A binder to this site on a bacterial CYTH domain-containing protein faced a problem of mixed chemistry. The surface brought together helices, strands and loops, with aliphatic and aromatic side chains lying among hydroxyls, histidines and charged groups. Covering nonpolar groups generally favors association, but covering their polar neighbors strips away water whose hydrogen bonds must then be replaced.

The target sequence was: MAKEIERKFLVKDLNFISQAEAAVSIRQAYISADPDATVRIRIRGKEAFLTVKGRNSGAIRDEWEYPVPVTDAEEMARRLCGGFAIDKTRYIVDHLGWKWEVDLFHGHHEGLILAEIEMPSADSNPPLPPFIGPEVTGDPRYYNSTLSRK

The starting design, a 69-residue minibinder that met the target through two helices and the loop between them, had the sequence: SLEKKIRVLKFGLDALLDVRRNVRAIRAAGGPPYGNFGIPYPSDEEIARAYAETQRDLARVEAEYRASQ

Folding the sequences together gives this model.
């Protein structure tokens, strides 16, 4: 089982948009934010998913994910979650063979742009695209759990 | 593909217009010039620069696509 090793950065300009090879809308809502039983609704592009996650045990976290109709996901988010806590567009930017995920946040987090790069090992040294700003890896302000709070 | 790239660039142009609209609405409502983390919102000038760059790239890719037909 490969460990997920990633670095996270703030993004300092908008020119990544013209460089993107893919873009997808992501909206997320949480039926339960309980760390022992997280229940998340995600709409990604034209597909929707219901995800149940258990508590982390070291590097391992139980996860079950089920496709659901988009209309059900929208109704559940509206009726059970008060709308979507996360509303972002994820751009995929290939920079010198490395695929960067650049998330442009809308709504509550308007103005926030975060880039992530997954690495095969901790000693990887991916070249940084010009739009990359300060590194925020490990800063709890930018954890998904923190960003998901309304 | 060139068709996919054209769609992504057009989506990007629309996204930039949405950013401008949202930031202008925040400003019009008397909101601060920065978001939740103290990060300044992009200025109209920064948005316009990115928009122009994306338009130029779209025009270039559209020309390549037409030449390939």
């Amino acid at each position: 089982m490969a460990k997920e090793i990633e670095r996270k950065f703030l993004v300092k300009d908008l020119n990544f948009i013209s460089q993107a090879e893919a873009a997808v809308s992501i909206r997320q809502a949480y039926i339960s934010a309980d760390p022992d039983a997280t229940v998340r609704i995600r709409i990604r592009g034209k597909e929707a998913f219901l995800t149940v996650k258990g508590r982390n045990s070291g590097a391992i976290r139980d996860e079950w994910e089920y496709p659901v109709p988009v209309t059900d996901a929208e109704e559940m988010a509206r009726r059970l979650c008060g709308g979507f806590a996360i509303d972002k567009t994820r751009y995929i930017v290939d920079h010198l063979g490395w695929k960067w995920e650049v998330d442009l946040f809308h709504g509550h987090h308007e103005g926030l742009i975060l880039a992530e790069i997954e690495m095969p090992s901790a000693d990887s040294n991916p070249p940084l695209p010009p739009f990359i700003g300060p590194e925020v890896t490990g800063d709890p302000r930018y954890y998904n759990s923190t960003l998901s709070r309304k | 593909s060139l068709e996919k790239k054209i769609r992504v660039l057009k989506f990007g142009l629309d996204a930039l217009l949405d950013v401008r609209r949202n930031v202008r609405a925040i400003r019009a409502a008397g909101g601060p010039p920065y978001g939740n983390f103290g990060i300044p919102y992009p200025s109209d000038e920064e948005i316009a620069r990115a928009y122009a760059e994306t338009q130029r790239d779209l025009a270039r890719v559209e020309a390549e696509y037409r030449a390939s037909q």

All structures and outcomes were computed rather than measured, with the effect of each edit deduced from how favorably the predicted interface was rated. Each step was compared with the baseline, meaning the best design up to that point.

The first step, N22R in the binder's first helix, was predicted to strengthen binding. The original asparagine had lain against target E110 and formed a hydrogen bond with it. Arginine stayed against E110, now in a salt bridge, and also reached target H106, which it both touched and hydrogen-bonded. Its length and positive charge probably suited a loop that presented a carboxylate near a histidine. The edit was carried forward into the baseline.

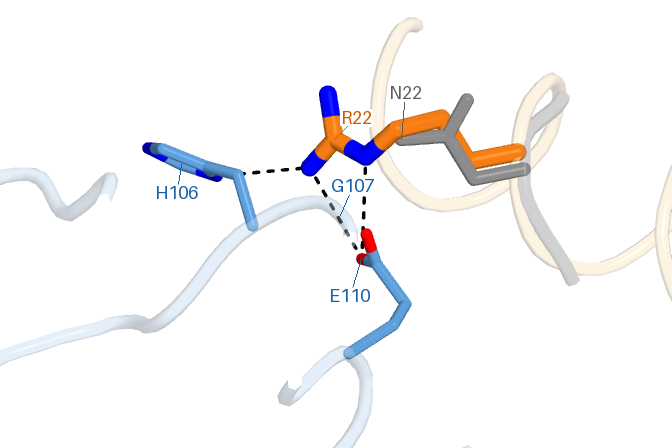
N22R is shown with target H106, G107 and E110, with the old side chain in gray, the new one in orange and target residues in blue. Dashes in these pictures mark polar contacts in a single prediction; some don't hold up in repeat predictions, and the text doesn't count them.

At the same position, R22Y was expected to reduce affinity sharply. Tyrosine rested on target G107 and E110 and hydrogen-bonded to the G107 backbone, but the salt bridge and the interactions with target H106 were gone, and binder I26 lost its contact with E110. A neutral ring apparently could not replace the flexible cation, so arginine stayed.

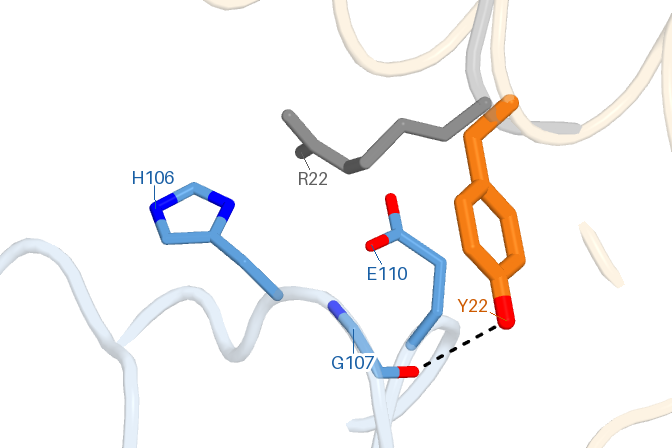
R22Y is shown with target H106, G107 and E110.

The edit F11L, earlier in the first helix, left predicted affinity essentially unchanged. Phenylalanine had covered A23, T89 and Y91 on the target's strands, whereas leucine made no persistent contact with the target. This suggested that the ring contributed less than its contacts implied. With no gain from the edit, the baseline kept F11.

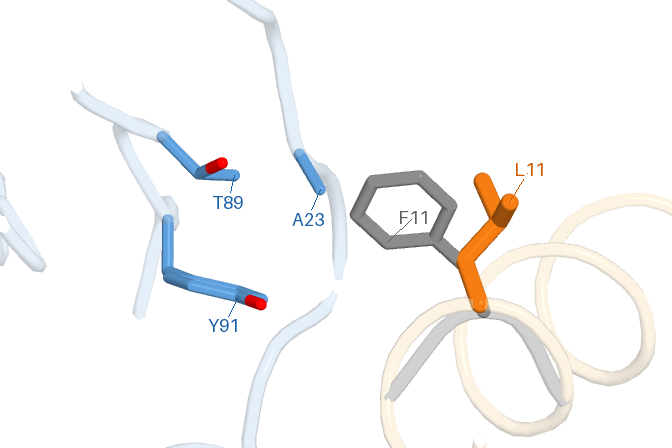
F11L is shown with target A23, T89 and Y91.

A large loss of affinity was predicted for V8R, about a turn away on the same helix. Valine had fitted against target A20, E21 and A22, while arginine retained E21 and A22 but lost A20 and formed no salt bridge with the glutamate. A compact nonpolar side chain may have matched this alanine-rich stretch better than a long, strongly hydrated one. The edit was dropped.

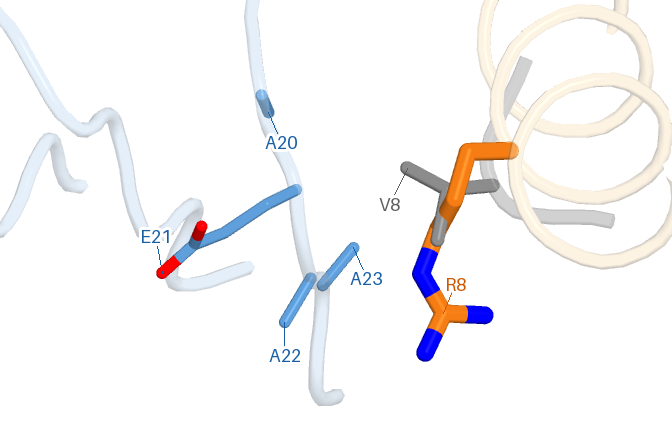
V8R is shown with target A20, E21, A22 and A23.

Near the start of the first helix, K4R was expected neither to enhance nor to reduce affinity. Lysine had only grazed target E21 and A22, and arginine formed a hydrogen bond to the E21 backbone. Such a bond may have done little more than replace one with water. Lysine was retained.

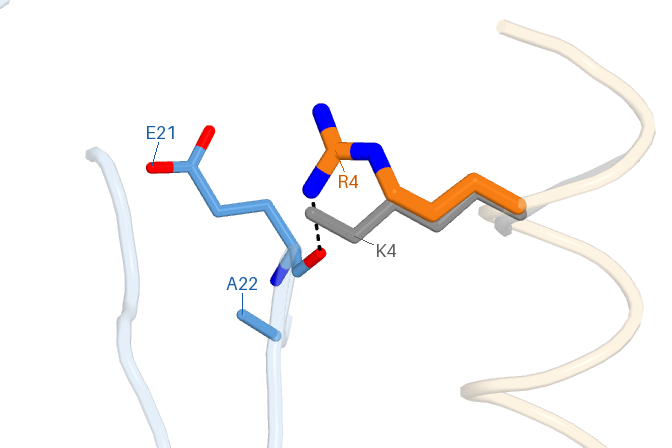
K4R is shown with target E21 and A22.

In the binder's loop, P32R was predicted to weaken binding greatly. Neither proline nor arginine made lasting contact with the target, so the contacts did not explain the result. Because proline restricts backbone rotation, it may have helped to hold the loop in a suitable shape. The baseline was left as it was.

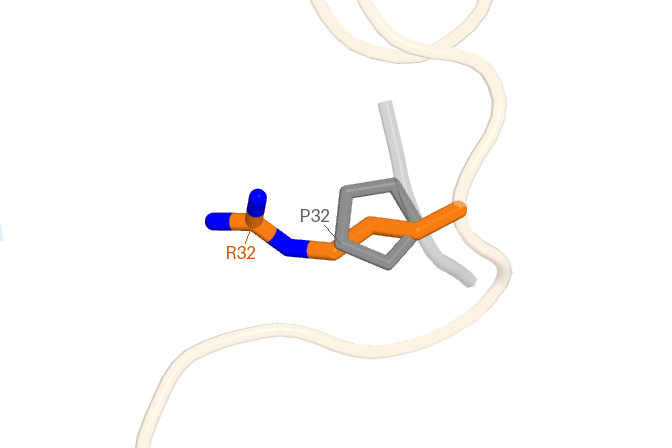
P32R is shown, with no target residue close enough to be drawn.

Further along the loop, F37W was expected to reduce affinity. Phenylalanine had nestled among target H109, L112, R141, Y142 and L147, and tryptophan touched the same residues, while binder E53 gained a hydrogen bond to target S18. No lost contact accounted for the decline, although the larger indole may have fitted this patch less comfortably. Phenylalanine remained in place.

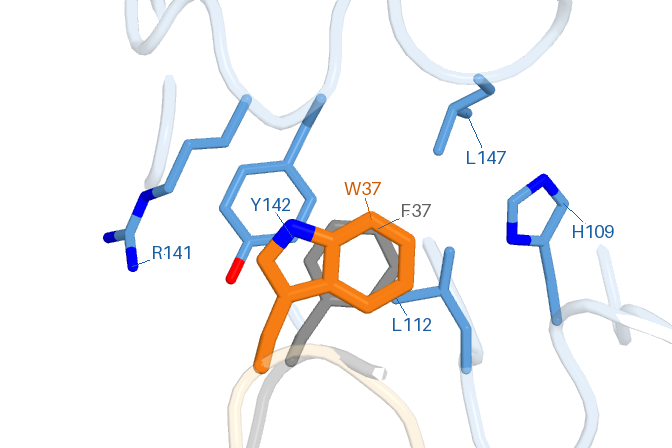
F37W is shown with target H109, L112, R141, Y142 and L147.

Another loop edit, Y41E, was predicted to weaken binding severely. Tyrosine had lain across target E110 and G111. The glutamate could not be placed reliably, so its contacts were uncertain. Removing a broad aromatic face and introducing a negative charge near target E110 were both plausible costs, which this edit could not separate. It was not kept.

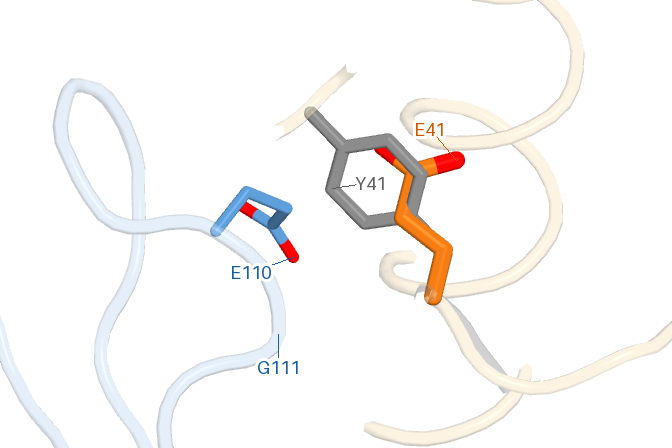
Y41E is shown with target E110 and G111.

Back in the first helix, R22H brought a steep fall in expected affinity. Histidine touched and hydrogen-bonded to target E110, much as the starting asparagine had, but it neither formed the salt bridge nor reached target H106. Binder I26 also parted from E110. Histidine is shorter than arginine and usually neutral, which supported the inference that this position benefited from reach combined with charge. Arginine was again retained.

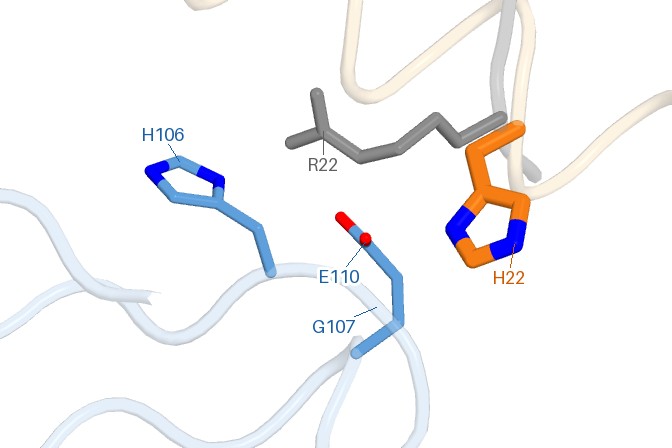
R22H is shown with target H106, G107 and E110.

Shortening a nearby side chain on that helix, through V19A, was predicted to weaken binding substantially. Valine had made only glancing contact with target L104 and E110. Alanine brushed E110 alone, and binder F37 lost its contact with target H109. These changes seemed small for so large an effect, and valine may also have supported the packing that positioned the binder's loop. The baseline kept V19.

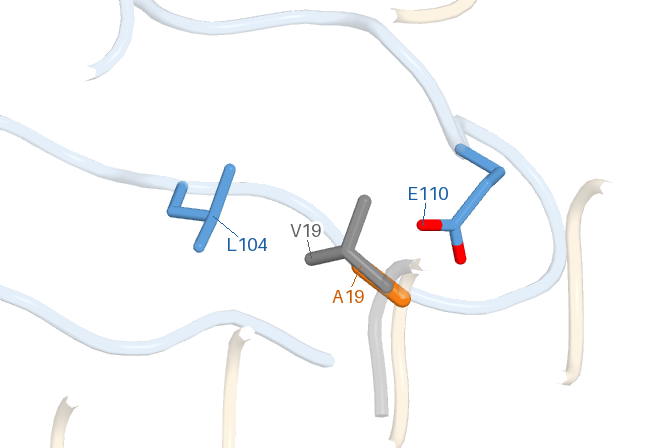
V19A is shown with target L104 and E110.

The edit L9F, also in the first helix, was expected to reduce affinity considerably. Both side chains leaned on target S18, and binder E53 gained a hydrogen bond to that serine, so the contacts offered no clear reason. The rigid ring was perhaps harder than leucine to accommodate against the target helix. Leucine stayed.

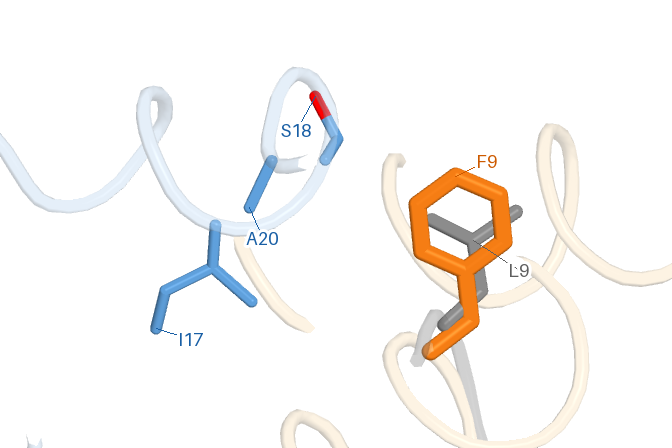
L9F is shown with target I17, S18 and A20.

In the binder's second helix, E53S made no appreciable difference to predicted binding. Glutamate had skimmed target N15 and S18 in the baseline, and serine remained only marginally in touch with S18. There seemed to be little interaction to lose by removing the charge and length. The edit was not adopted.

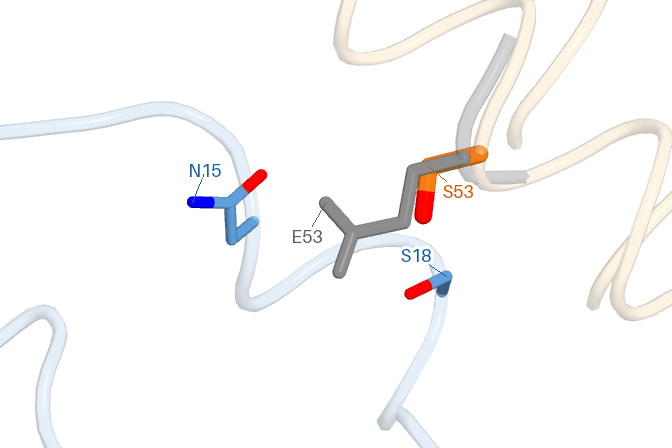
E53S is shown with target N15 and S18.

The loop edit G35N was expected to enhance affinity. Glycine had scarcely met target E110, whereas asparagine hydrogen-bonded to its backbone. Elsewhere, binder N36 gave up a hydrogen bond to the backbone of target H108, and binder F37 lost contact with target R141. The new bond appeared to outweigh these losses, possibly by seating one loop more favorably against the other. N35 joined R22 in the baseline.

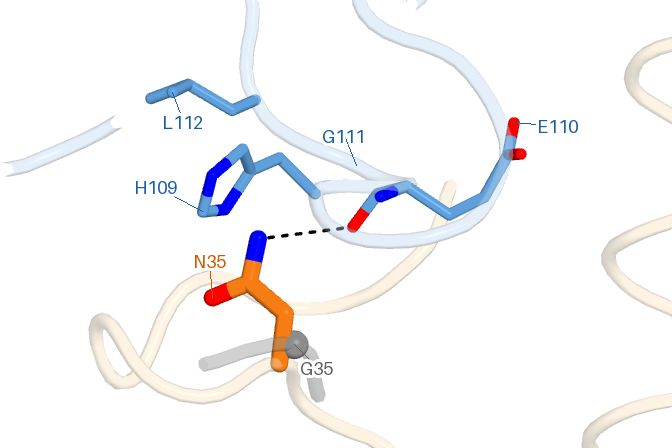
G35N is shown with target H109, E110, G111 and L112.

Stronger binding was predicted for A15D, in the middle of the first helix. Alanine had only just reached target Y91. Aspartate formed hydrogen bonds with target T89 and Y91 and sat against T89, although binder F11 no longer rested on Y91. The hydroxyls of threonine and tyrosine are good donors to a carboxylate, and they probably repaid the cost of drawing it out of water. The edit became part of the baseline.

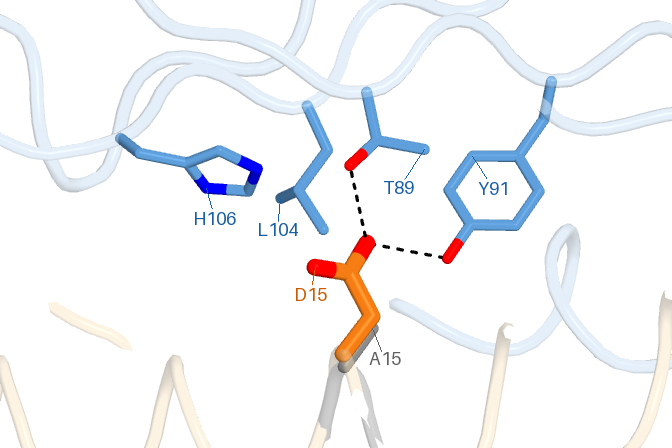
A15D is shown with target T89, Y91, L104 and H106.

With V23I, later in the same helix, expected affinity stayed about level. Valine and isoleucine each made only faint contact with target E110. Binder Y41 gained contact with target G111 and binder P42 with target L14, but these distant adjustments evidently brought no net benefit. Valine was kept.

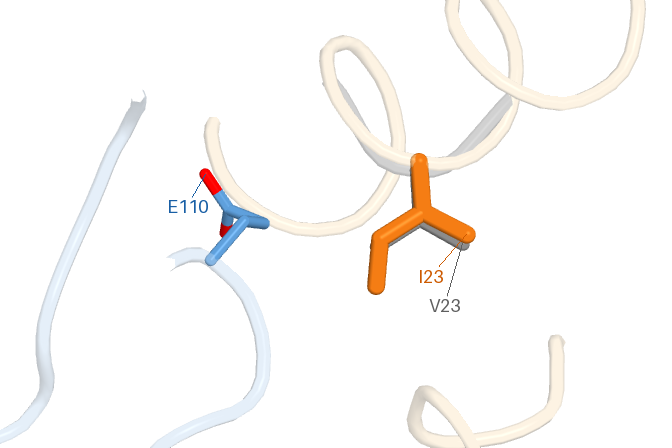
V23I is shown with target E110.

Reversing a charge in the second helix, through E53R, was predicted neither to strengthen nor to weaken binding. In this baseline, glutamate touched and hydrogen-bonded to target S18. Arginine lay against target N15 and S18 and moved the hydrogen bond to N15, while binder T54 gained contact with S18 and binder I39 lost contact with target L10. Together with the serine variant, this suggested a position largely indifferent to charge. E53 remained.

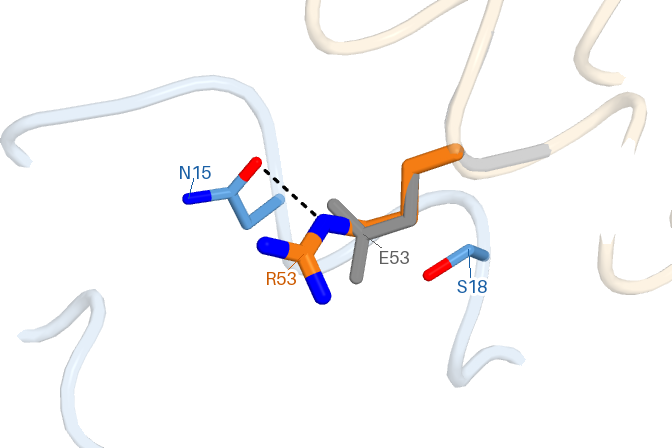
E53R is shown with target N15 and S18.

In the loop, F37L had little effect on expected affinity. Phenylalanine in this baseline contacted target H109, L112, R141, Y142 and L147, of which leucine kept only L112 and Y142. Binder I39 meanwhile shifted from target L10 to L112. Set beside the tryptophan variant, the result implied that the patch tolerated a smaller hydrophobic group more readily than a larger one. The edit was not carried forward.

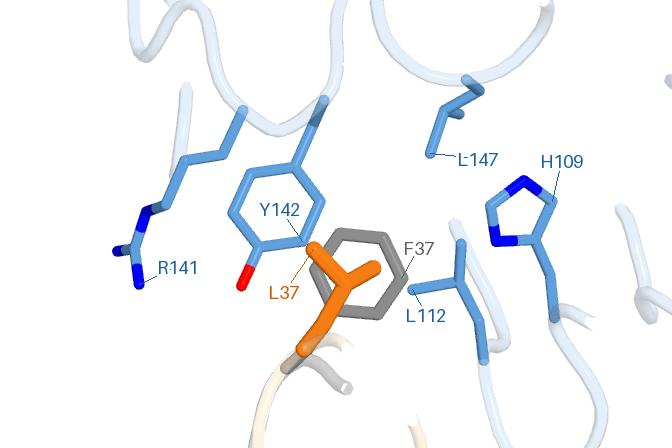
F37L is shown with target H109, L112, R141, Y142 and L147.

The nearby edit N35H was predicted to weaken binding. Histidine settled against target L112 and gave up the hydrogen bond that asparagine had made to the target E110 backbone. Binder V19 gained contact with target L104 and binder P42 with target G111, while binder I26 lost contact with E110. Since glycine and histidine both lacked the backbone bond and both fared worse than asparagine, that bond was the likely source of its advantage. Asparagine was retained.

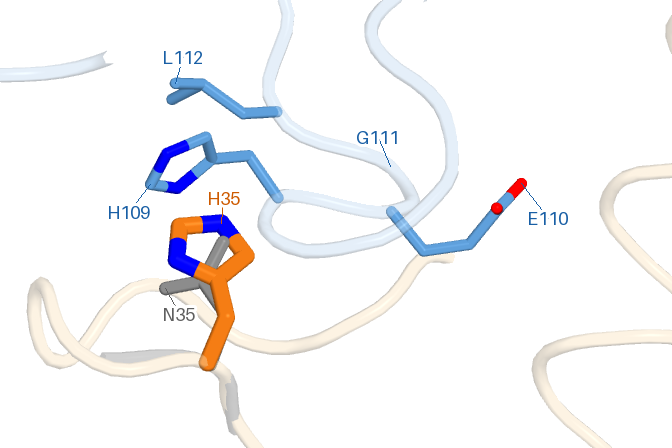
N35H is shown with target H109, E110, G111 and L112.

The best design overall combined A15D, N22R and G35N, and it was predicted to bind far more strongly than the start, through a confidently modelled interface. Its sequence was: SLEKKIRVLKFGLDDLLDVRRRVRAIRAAGGPPYNNFGIPYPSDEEIARAYAETQRDLARVEAEYRASQ

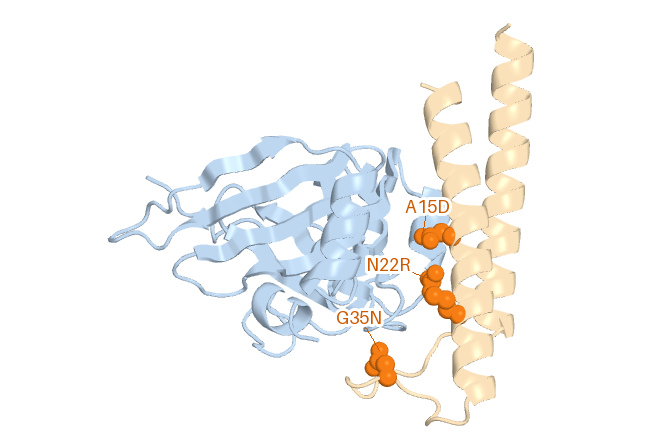
The final complex is shown with the target in pale blue, the binder in pale orange and the side chains that differ from the start as orange spheres.

Taken together, the predictions favored a binder that gave the target's polar groups well-matched partners. This meant a long cation at binder position 22 for target E110 and H106, a short carboxylate at position 15 for the hydroxyls of target T89 and Y91, and an amide at position 35 for the backbone of target E110. Around these they favored nonpolar side chains of moderate size, with binder V8 against target A20 to A22, binder L9 against target S18, binder V19 near target L104, and phenylalanine or leucine at binder position 37 against target L112 and Y142. In the binder's loop they also favored keeping P32, along with the ring of Y41 beside target E110.

Binder positions 4, 11, 23 and 53 tolerated the alternatives tried, even where contacts appeared or vanished. The changes to avoid, according to the predictions, were tyrosine or histidine at binder position 22, histidine at 35, extra bulk at 9 or 37, a smaller side chain at 19, arginine at 8 or 32, and glutamate at 41.